# Substitutions in a minibinder against holo-[acyl-carrier-protein] synthase

A cysteine in a short loop flanked by histidines is the most distinctive residue of this site on holo-[acyl-carrier-protein] synthase from Chlamydiota. Most of the remaining site consists of β-strands rich in aliphatic side chains and serines.

Target sequence: MIRGLGIDIIEVARINKVLEGENGRSFLERVFTSTESDYCRRHRSSAKHFAGRWAAKEAIAKALGTGLREEINWTDIEILNDDQGKPYVILSGRLNQKFENPNIMISISHCDTHASAVAIWTT

Starting binder, a helical design of 63 residues: QTEREKVIDYGVNLLIERYSKDPEVPGVLEAMNRDMVKLIVKVFEQNGLTYEQIAELLKKYRS

In silico complex, binder last:
């Protein structure tokens, strides 16, 4: 059963602009876990990997669609990579409890200019 | 062109319209959108939706 769908596309330049701003480090810490940031920084073009994760978190939030934005911390959604480099989602205990252990499928793509993501909530 | 391919093309065009103001969208961005729409269509098919129903949901969730 399809419970929700979210789609987001983020310009990589938006990440670069945020990182160049006065509060770029604070932004990264608010949106990304240290594990996510460490993974993205291992890549030469880290900004597109950050953009992909951000797009995925936005897509997941949209797919869950029932939430007040104030009830979802971006670090409650963690996008990790398996041995093959494939992304997967870990939700915090709080989100798993709130949404009853939702099954979330994602796809993330990026190029030099854009990152896109889709999230599908199923039962 | 199959009905499945028509729905995928429809979904890709919706995403291009929604997220791109530039008619010279890079081919890589188009390919990215196609992969996303393919996943959506696959999951919706597996949940018993017809291609007509999938097209209607794609239009709904674009917004």
């Amino acid at each position: 059963m399809i419970r929700g769908l979210g789609i987001d596309i983020i310009e990589v330049a938006r990440i670069n602009k945020v990182l160049e701003g006065e509060n770029g480090r604070s932004f990264l810490e608010r949106v990304f876990t240290s594990t996510e940031s460490d993974y993205c920084r291992r890549h030469r073009s880290s900004a597109k990997h950050f953009a992909g994760r951000w797009a995925a978190k936005e897509a997941i939030a949209k797919a869950l669609g029932t939430g007040l934005r104030e009830e979802i911390n971006w670090t409650d959604i963690e996008i990790l990579n398996d041995d093959q480099g494939k992304p997967y989602v870990i939700l915090s205990g709080r989100l798993n409890q709130k949404f009853e252990n939702p099954n979330i499928m994602i796809s993330i793509s990026h190029c030099d200019t854009h990152a896109s993501a889709v999230a599908i909530w199923t039962t | 062109q199959t009905e499945r391919e028509k729905v995928i093309d429809y979904g890709v065009n919706l995403l291009i319209e929604r997220y791109s103001k530039d008619p010279e969208v890079p081919g890589v961005l188009e390919a990215m959108n196609r992969d996303m729409v393919k996943l959506i269509v696959k999951v919706f098919e597996q949940n018993g939706l017809t291609y007509e129903q999938i097209a209607e949901l794609l239009k709904k969730y674009r917004s």

All structures and binding outcomes here were predicted by computer, and none was measured.

## N47W

Binder N47, in helix 2, hydrogen-bonded to the backbone of target M1 and touched M1 and I2. Modelled with the target, the N47W variant was seemingly a weaker binder than the start. The tryptophan could not be placed reliably, so loss of that bond is only a possible explanation.

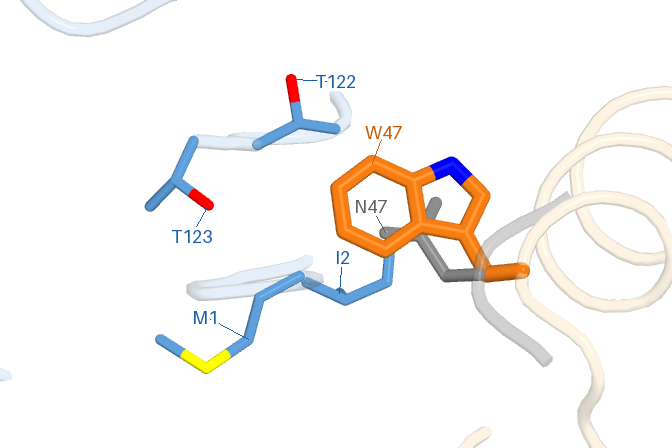
N47W near target M1 and I2, with the old side chain gray, the new one orange and target residues blue. Here and below, any dashes link polar atoms that lie close in one sampled model; a bond that most other predictions lack is treated as absent in the text.

## I40V

Binder I40, in helix 2, rested against target L5, I7 and V118. I40V seemed to leave predicted affinity intact and was not kept. Valine retained only L5, suggesting that the other contacts were dispensable.

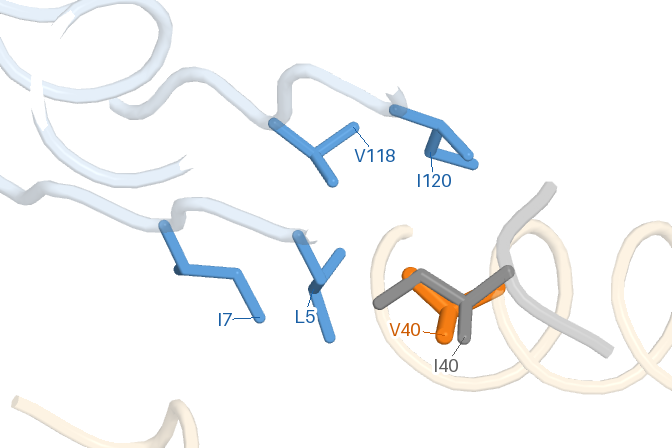
I40V beside target L5, I7 and V118.

## L39F

Binder L39, in helix 2, only grazed target S107, V118 and I120. One would expect the L39F variant to bind more tightly than the start, and it became the best design so far. The ring lay against those residues plus M105 and I106. Fuller coverage of the strands probably outweighed losses elsewhere, including the contacts of binder L15 and I40 with target I7.

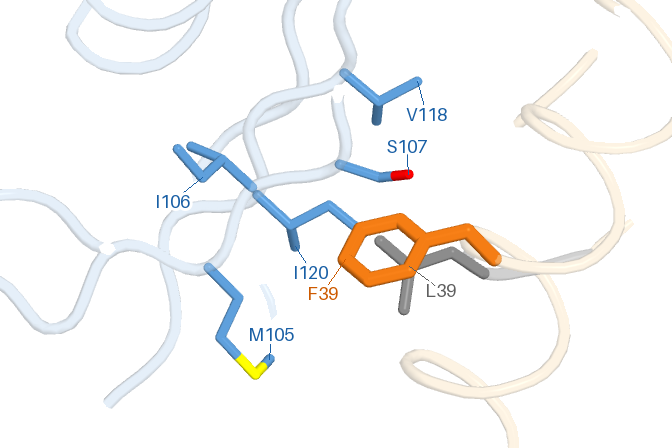
L39F beside target M105, I106, S107, V118 and I120.

## I40L

With F39 in place, binder I40 touched target L5 and V118. All told, the I40L variant was predicted to bind more weakly than the best design so far. Leucine traded L5 for I120. Since the tolerated valine had kept L5, a β-branched side chain may be better shaped to reach it.

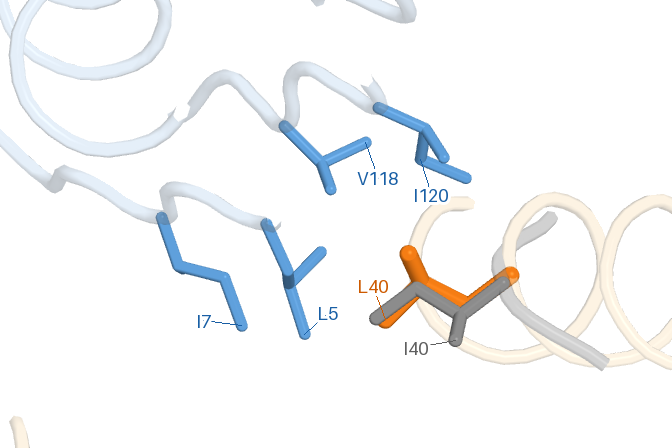
I40L beside target L5, V118 and I120.

## M32H

Binder M32, in helix 2, contacted target C111, H114, A115 and S116. The sequence containing M32H bound with about the same predicted tightness and was set aside. Histidine met target S109, H110 and C111 and hydrogen-bonded to S116, apparently an even exchange in this fairly polar patch.

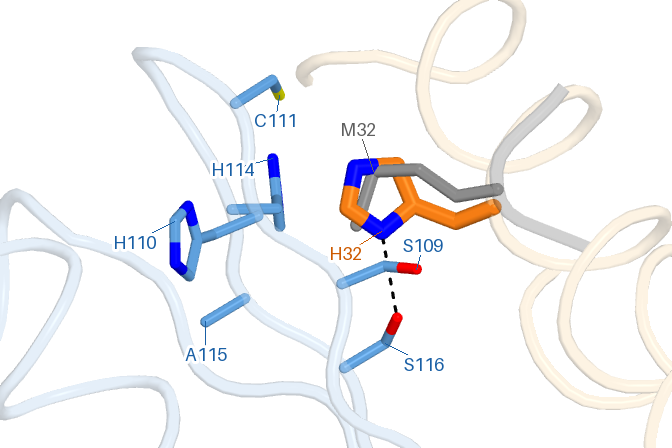
M32H among target S109, H110, C111 and S116.

## N47Q

Binder N47 still bonded to the backbone of target M1 and touched I2. With N47Q, computed binding held steady, and asparagine stayed. The longer amide preserved both interactions, which probably mattered more than its added contact with target T122.

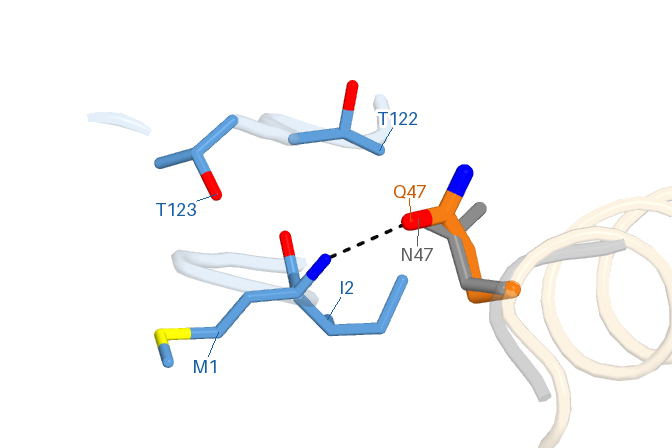
N47Q near target M1, I2 and T122.

## F39Y

Binder F39 covered target M105, I106, S107, V118 and I120. In the modelled complex, the F39Y variant seemed no different as a binder and was not adopted. Tyrosine lost M105 but hydrogen-bonded to the I106 backbone. The shared aromatic ring likely did most of the work.

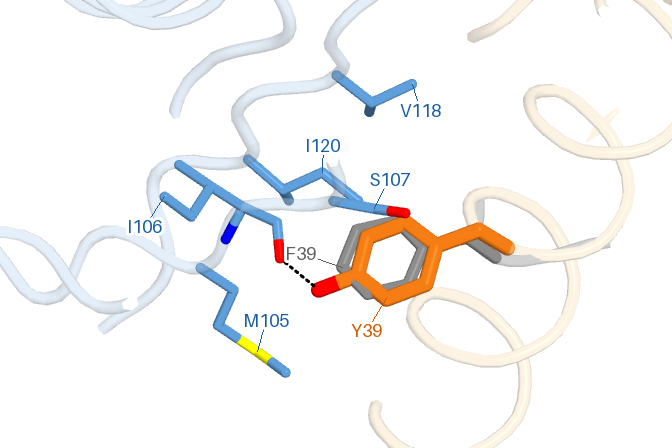
F39Y beside target M105, I106 and S107.

## F39N

F39N replaced the same binder ring, which spanned the target strands around M105 and V118, with a small amide. This appeared to diminish predicted affinity. Asparagine merely brushed target S107, presumably leaving the hydrophobic surface uncovered.

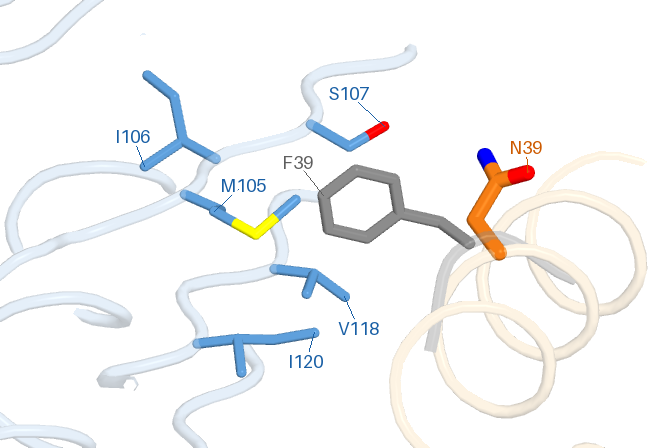
F39N beside target S107, V118 and I120.

## M36F

Binder M36, in helix 2, lay against target I7, I9, S116 and V118. The M36F variant would be expected to bind more weakly than the best design so far. The ring left both isoleucines for target S107, S109 and A117, while binder M32 lost target H114 and A115. A rigid ring may fit poorly where methionine could bend.

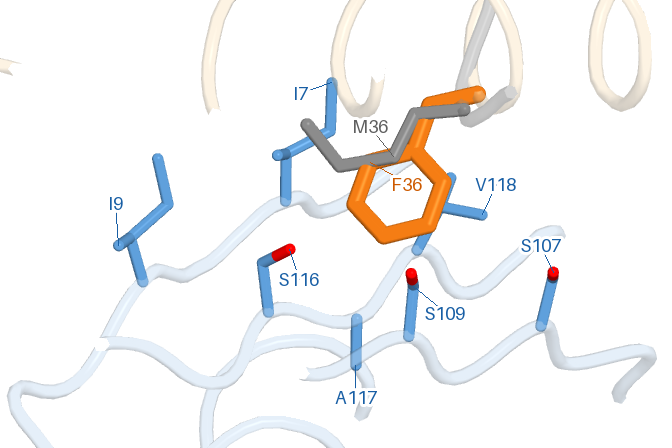
M36F among target I7, I9, S107, S109 and V118.

## M32N

M32N shortened the binder side chain that touched target C111 and H114 through S116. Overall, the variant was predicted to bind no differently, and methionine stayed. Asparagine touched only target S109, so, as histidine had suggested, methionine's particular contacts seemed replaceable.

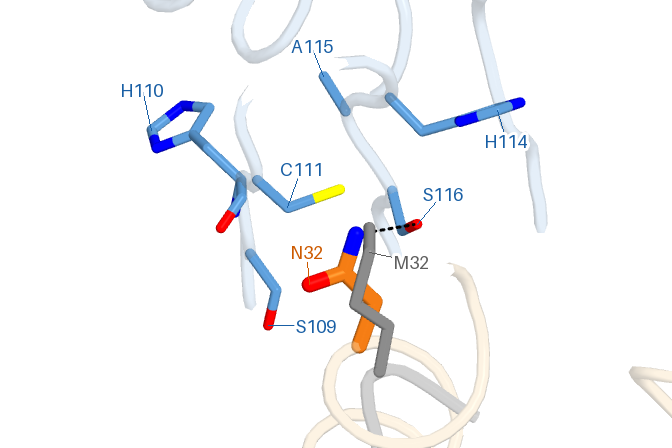
M32N among target S109, C111, H114 and S116.

## L29P

Binder L29, in the loop before helix 2, leaned on target H114. The sequence containing L29P was predicted to bind far more tightly, making L39F+L29P the best design so far. Proline kept the H114 contact. Nearby, binder V25 reached target I9, and binder P26 met target E11 and formed a backbone hydrogen bond to H114. Proline's restricted backbone plausibly set the loop in a shape that suited the target.

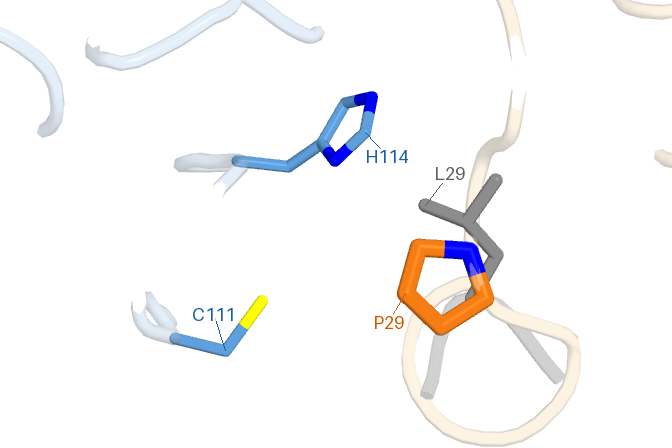
L29P near target C111 and H114.

## F44E

Binder F44, in helix 2, touched target I2 and I120. With F44E, modelled binding deteriorated relative to the best design so far. Glutamate kept only I2, binder N47 lost its bond to target M1, and binder N47 and L49 both left I2. A charge on this hydrophobic patch probably loosened that end of the interface.

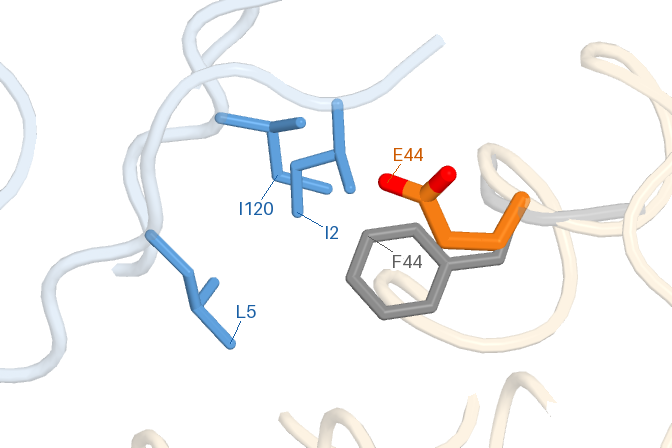
F44E beside target I2, L5 and I120.

## N47Q on the L39F+L29P background

Binder N47 had retained its bond to target M1 and its contact with I2. Modelled on this background, the N47Q variant again seemed an equivalent binder and was not kept. Glutamine preserved both interactions and reached target T122, while binder L49 lost target I2, apparently with little net effect.

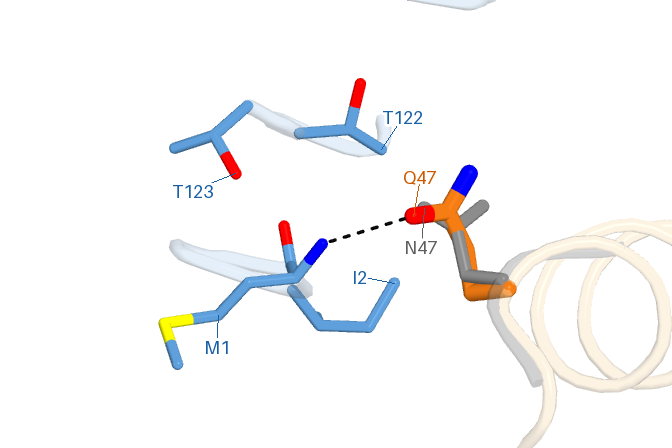
N47Q beside target M1, I2 and T122.

## V25M

Binder V25, in the loop, sat against target I9. V25M seemed to lower computed affinity. Methionine still touched I9, but binder P26 lost target E11, hinting that the longer side chain disturbed the loop.

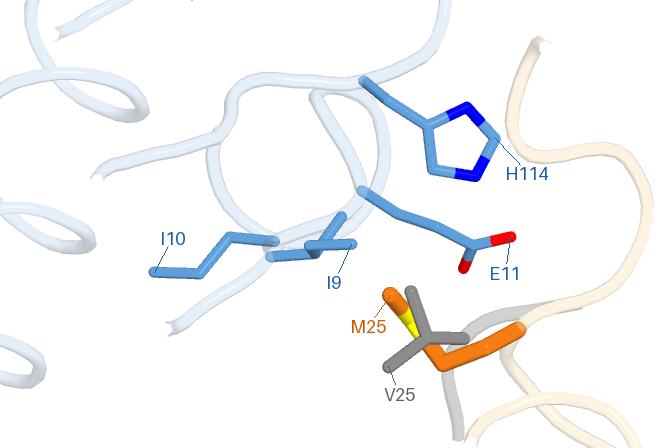
V25M near target I9 and E11.

## R62L

Binder R62, in helix 3, had no consistent contact with the target. One would expect tighter binding from the R62L variant than from the best design so far, and it was carried forward. Leucine settled on target I7, as did binder R18, while binder M36 and I40 lost that contact. An aliphatic side chain probably suited I7 well enough to offset binder R18 approaching the likewise positive target K62.

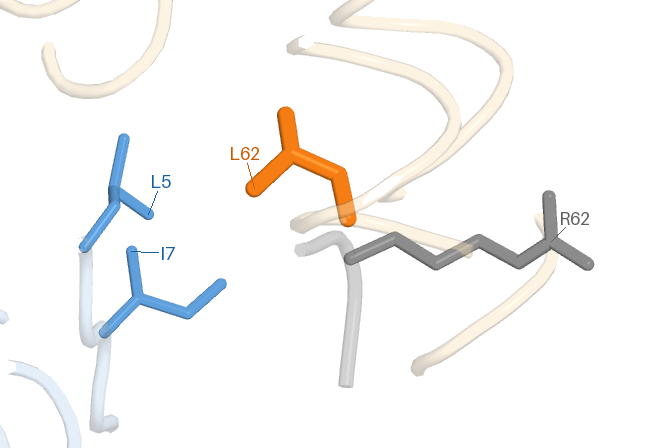
R62L near target L5 and I7.

## P29Y

Binder P29 rested on target H114. On balance, the P29Y variant bound more weakly in the prediction. Tyrosine touched H114 and hydrogen-bonded to it, but binder P26 lost target E11 and binder M32 lost target H110. As leucine had also touched H114, proline's advantage likely lay in shaping the backbone.

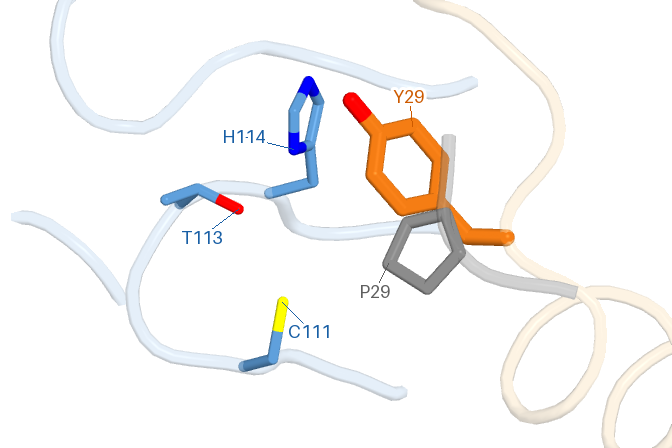
P29Y near target C111, T113 and H114.

## M36I

Binder M36 now contacted target I9, S116 and V118. The sequence containing M36I was computed to bind about as tightly and was not retained. Isoleucine kept those contacts and added target I7, which binder R18 lost. Unlike phenylalanine, it stayed on I9, which may explain the tolerance.

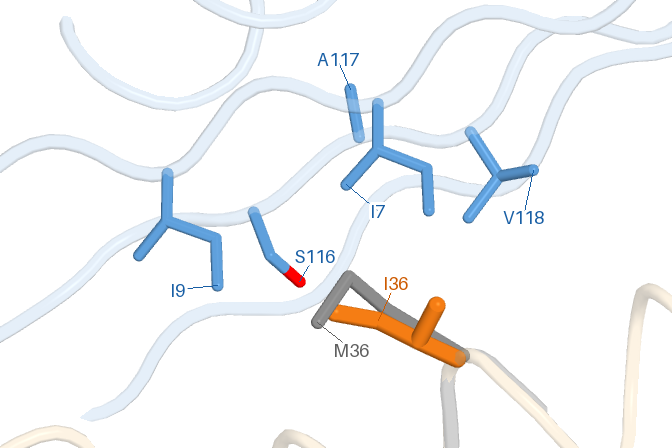
M36I among target I7, I9, S116 and V118.

## P26H

Binder P26, in the loop, touched target E11 and bonded through its backbone to H114. With P26H, predicted binding held level, and proline stayed. The E11 contact disappeared, as did that of binder V25 with target I9, but the backbone bond survived and may have sufficed. Losing E11 therefore seems too little to explain V25M or P29Y.

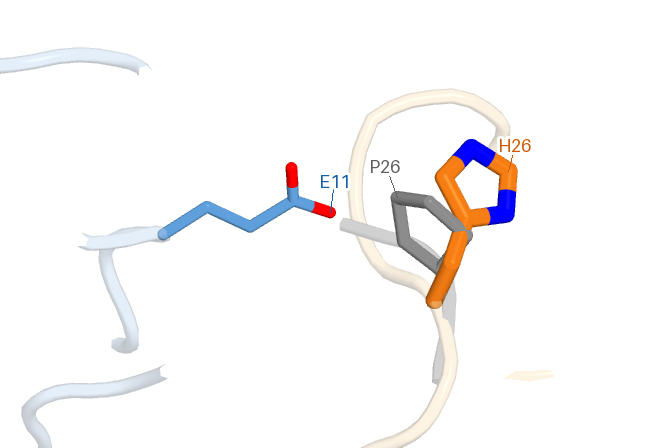
P26H near target E11.

## L29P+L39F+R62L

The best design overall carried L29P+L39F+R62L. It was predicted to bind far more strongly than the start, with a confidently modelled interface.

Final sequence: QTEREKVIDYGVNLLIERYSKDPEVPGVPEAMNRDMVKFIVKVFEQNGLTYEQIAELLKKYLS

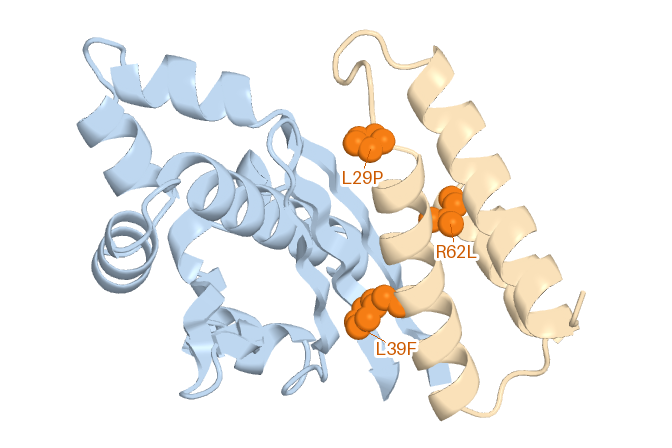
The final complex, with the target pale blue, the binder pale orange and the side chains of L29P+L39F+R62L as orange spheres.

## What this target wants from a binder

The predictions favor a hydrophobic helix face laid across the target's strands. Binder position 39 did best with an aromatic ring over target V118 and I120, position 40 with a β-branched residue reaching target L5, and position 36 with methionine or isoleucine against target I9. Position 32 accepted polar replacements.

Near the target's N-terminus, they favor phenylalanine at binder position 44 and an amide at 47 that can bond to the target M1 backbone. Leucine at binder position 62 extended the hydrophobic face onto target I7. In the binder loop, they favor proline at 29, compact valine at 25 and a backbone hydrogen bond from 26 to target H114.

They disfavor a small polar residue at binder position 39, a negative charge at 44, leucine at 40, methionine at 25, and the bulky aromatics tried at 29, 36 and 47. New side-chain hydrogen bonds brought no predicted gain in binding, whereas hydrophobic coverage and a well-seated loop appeared to help.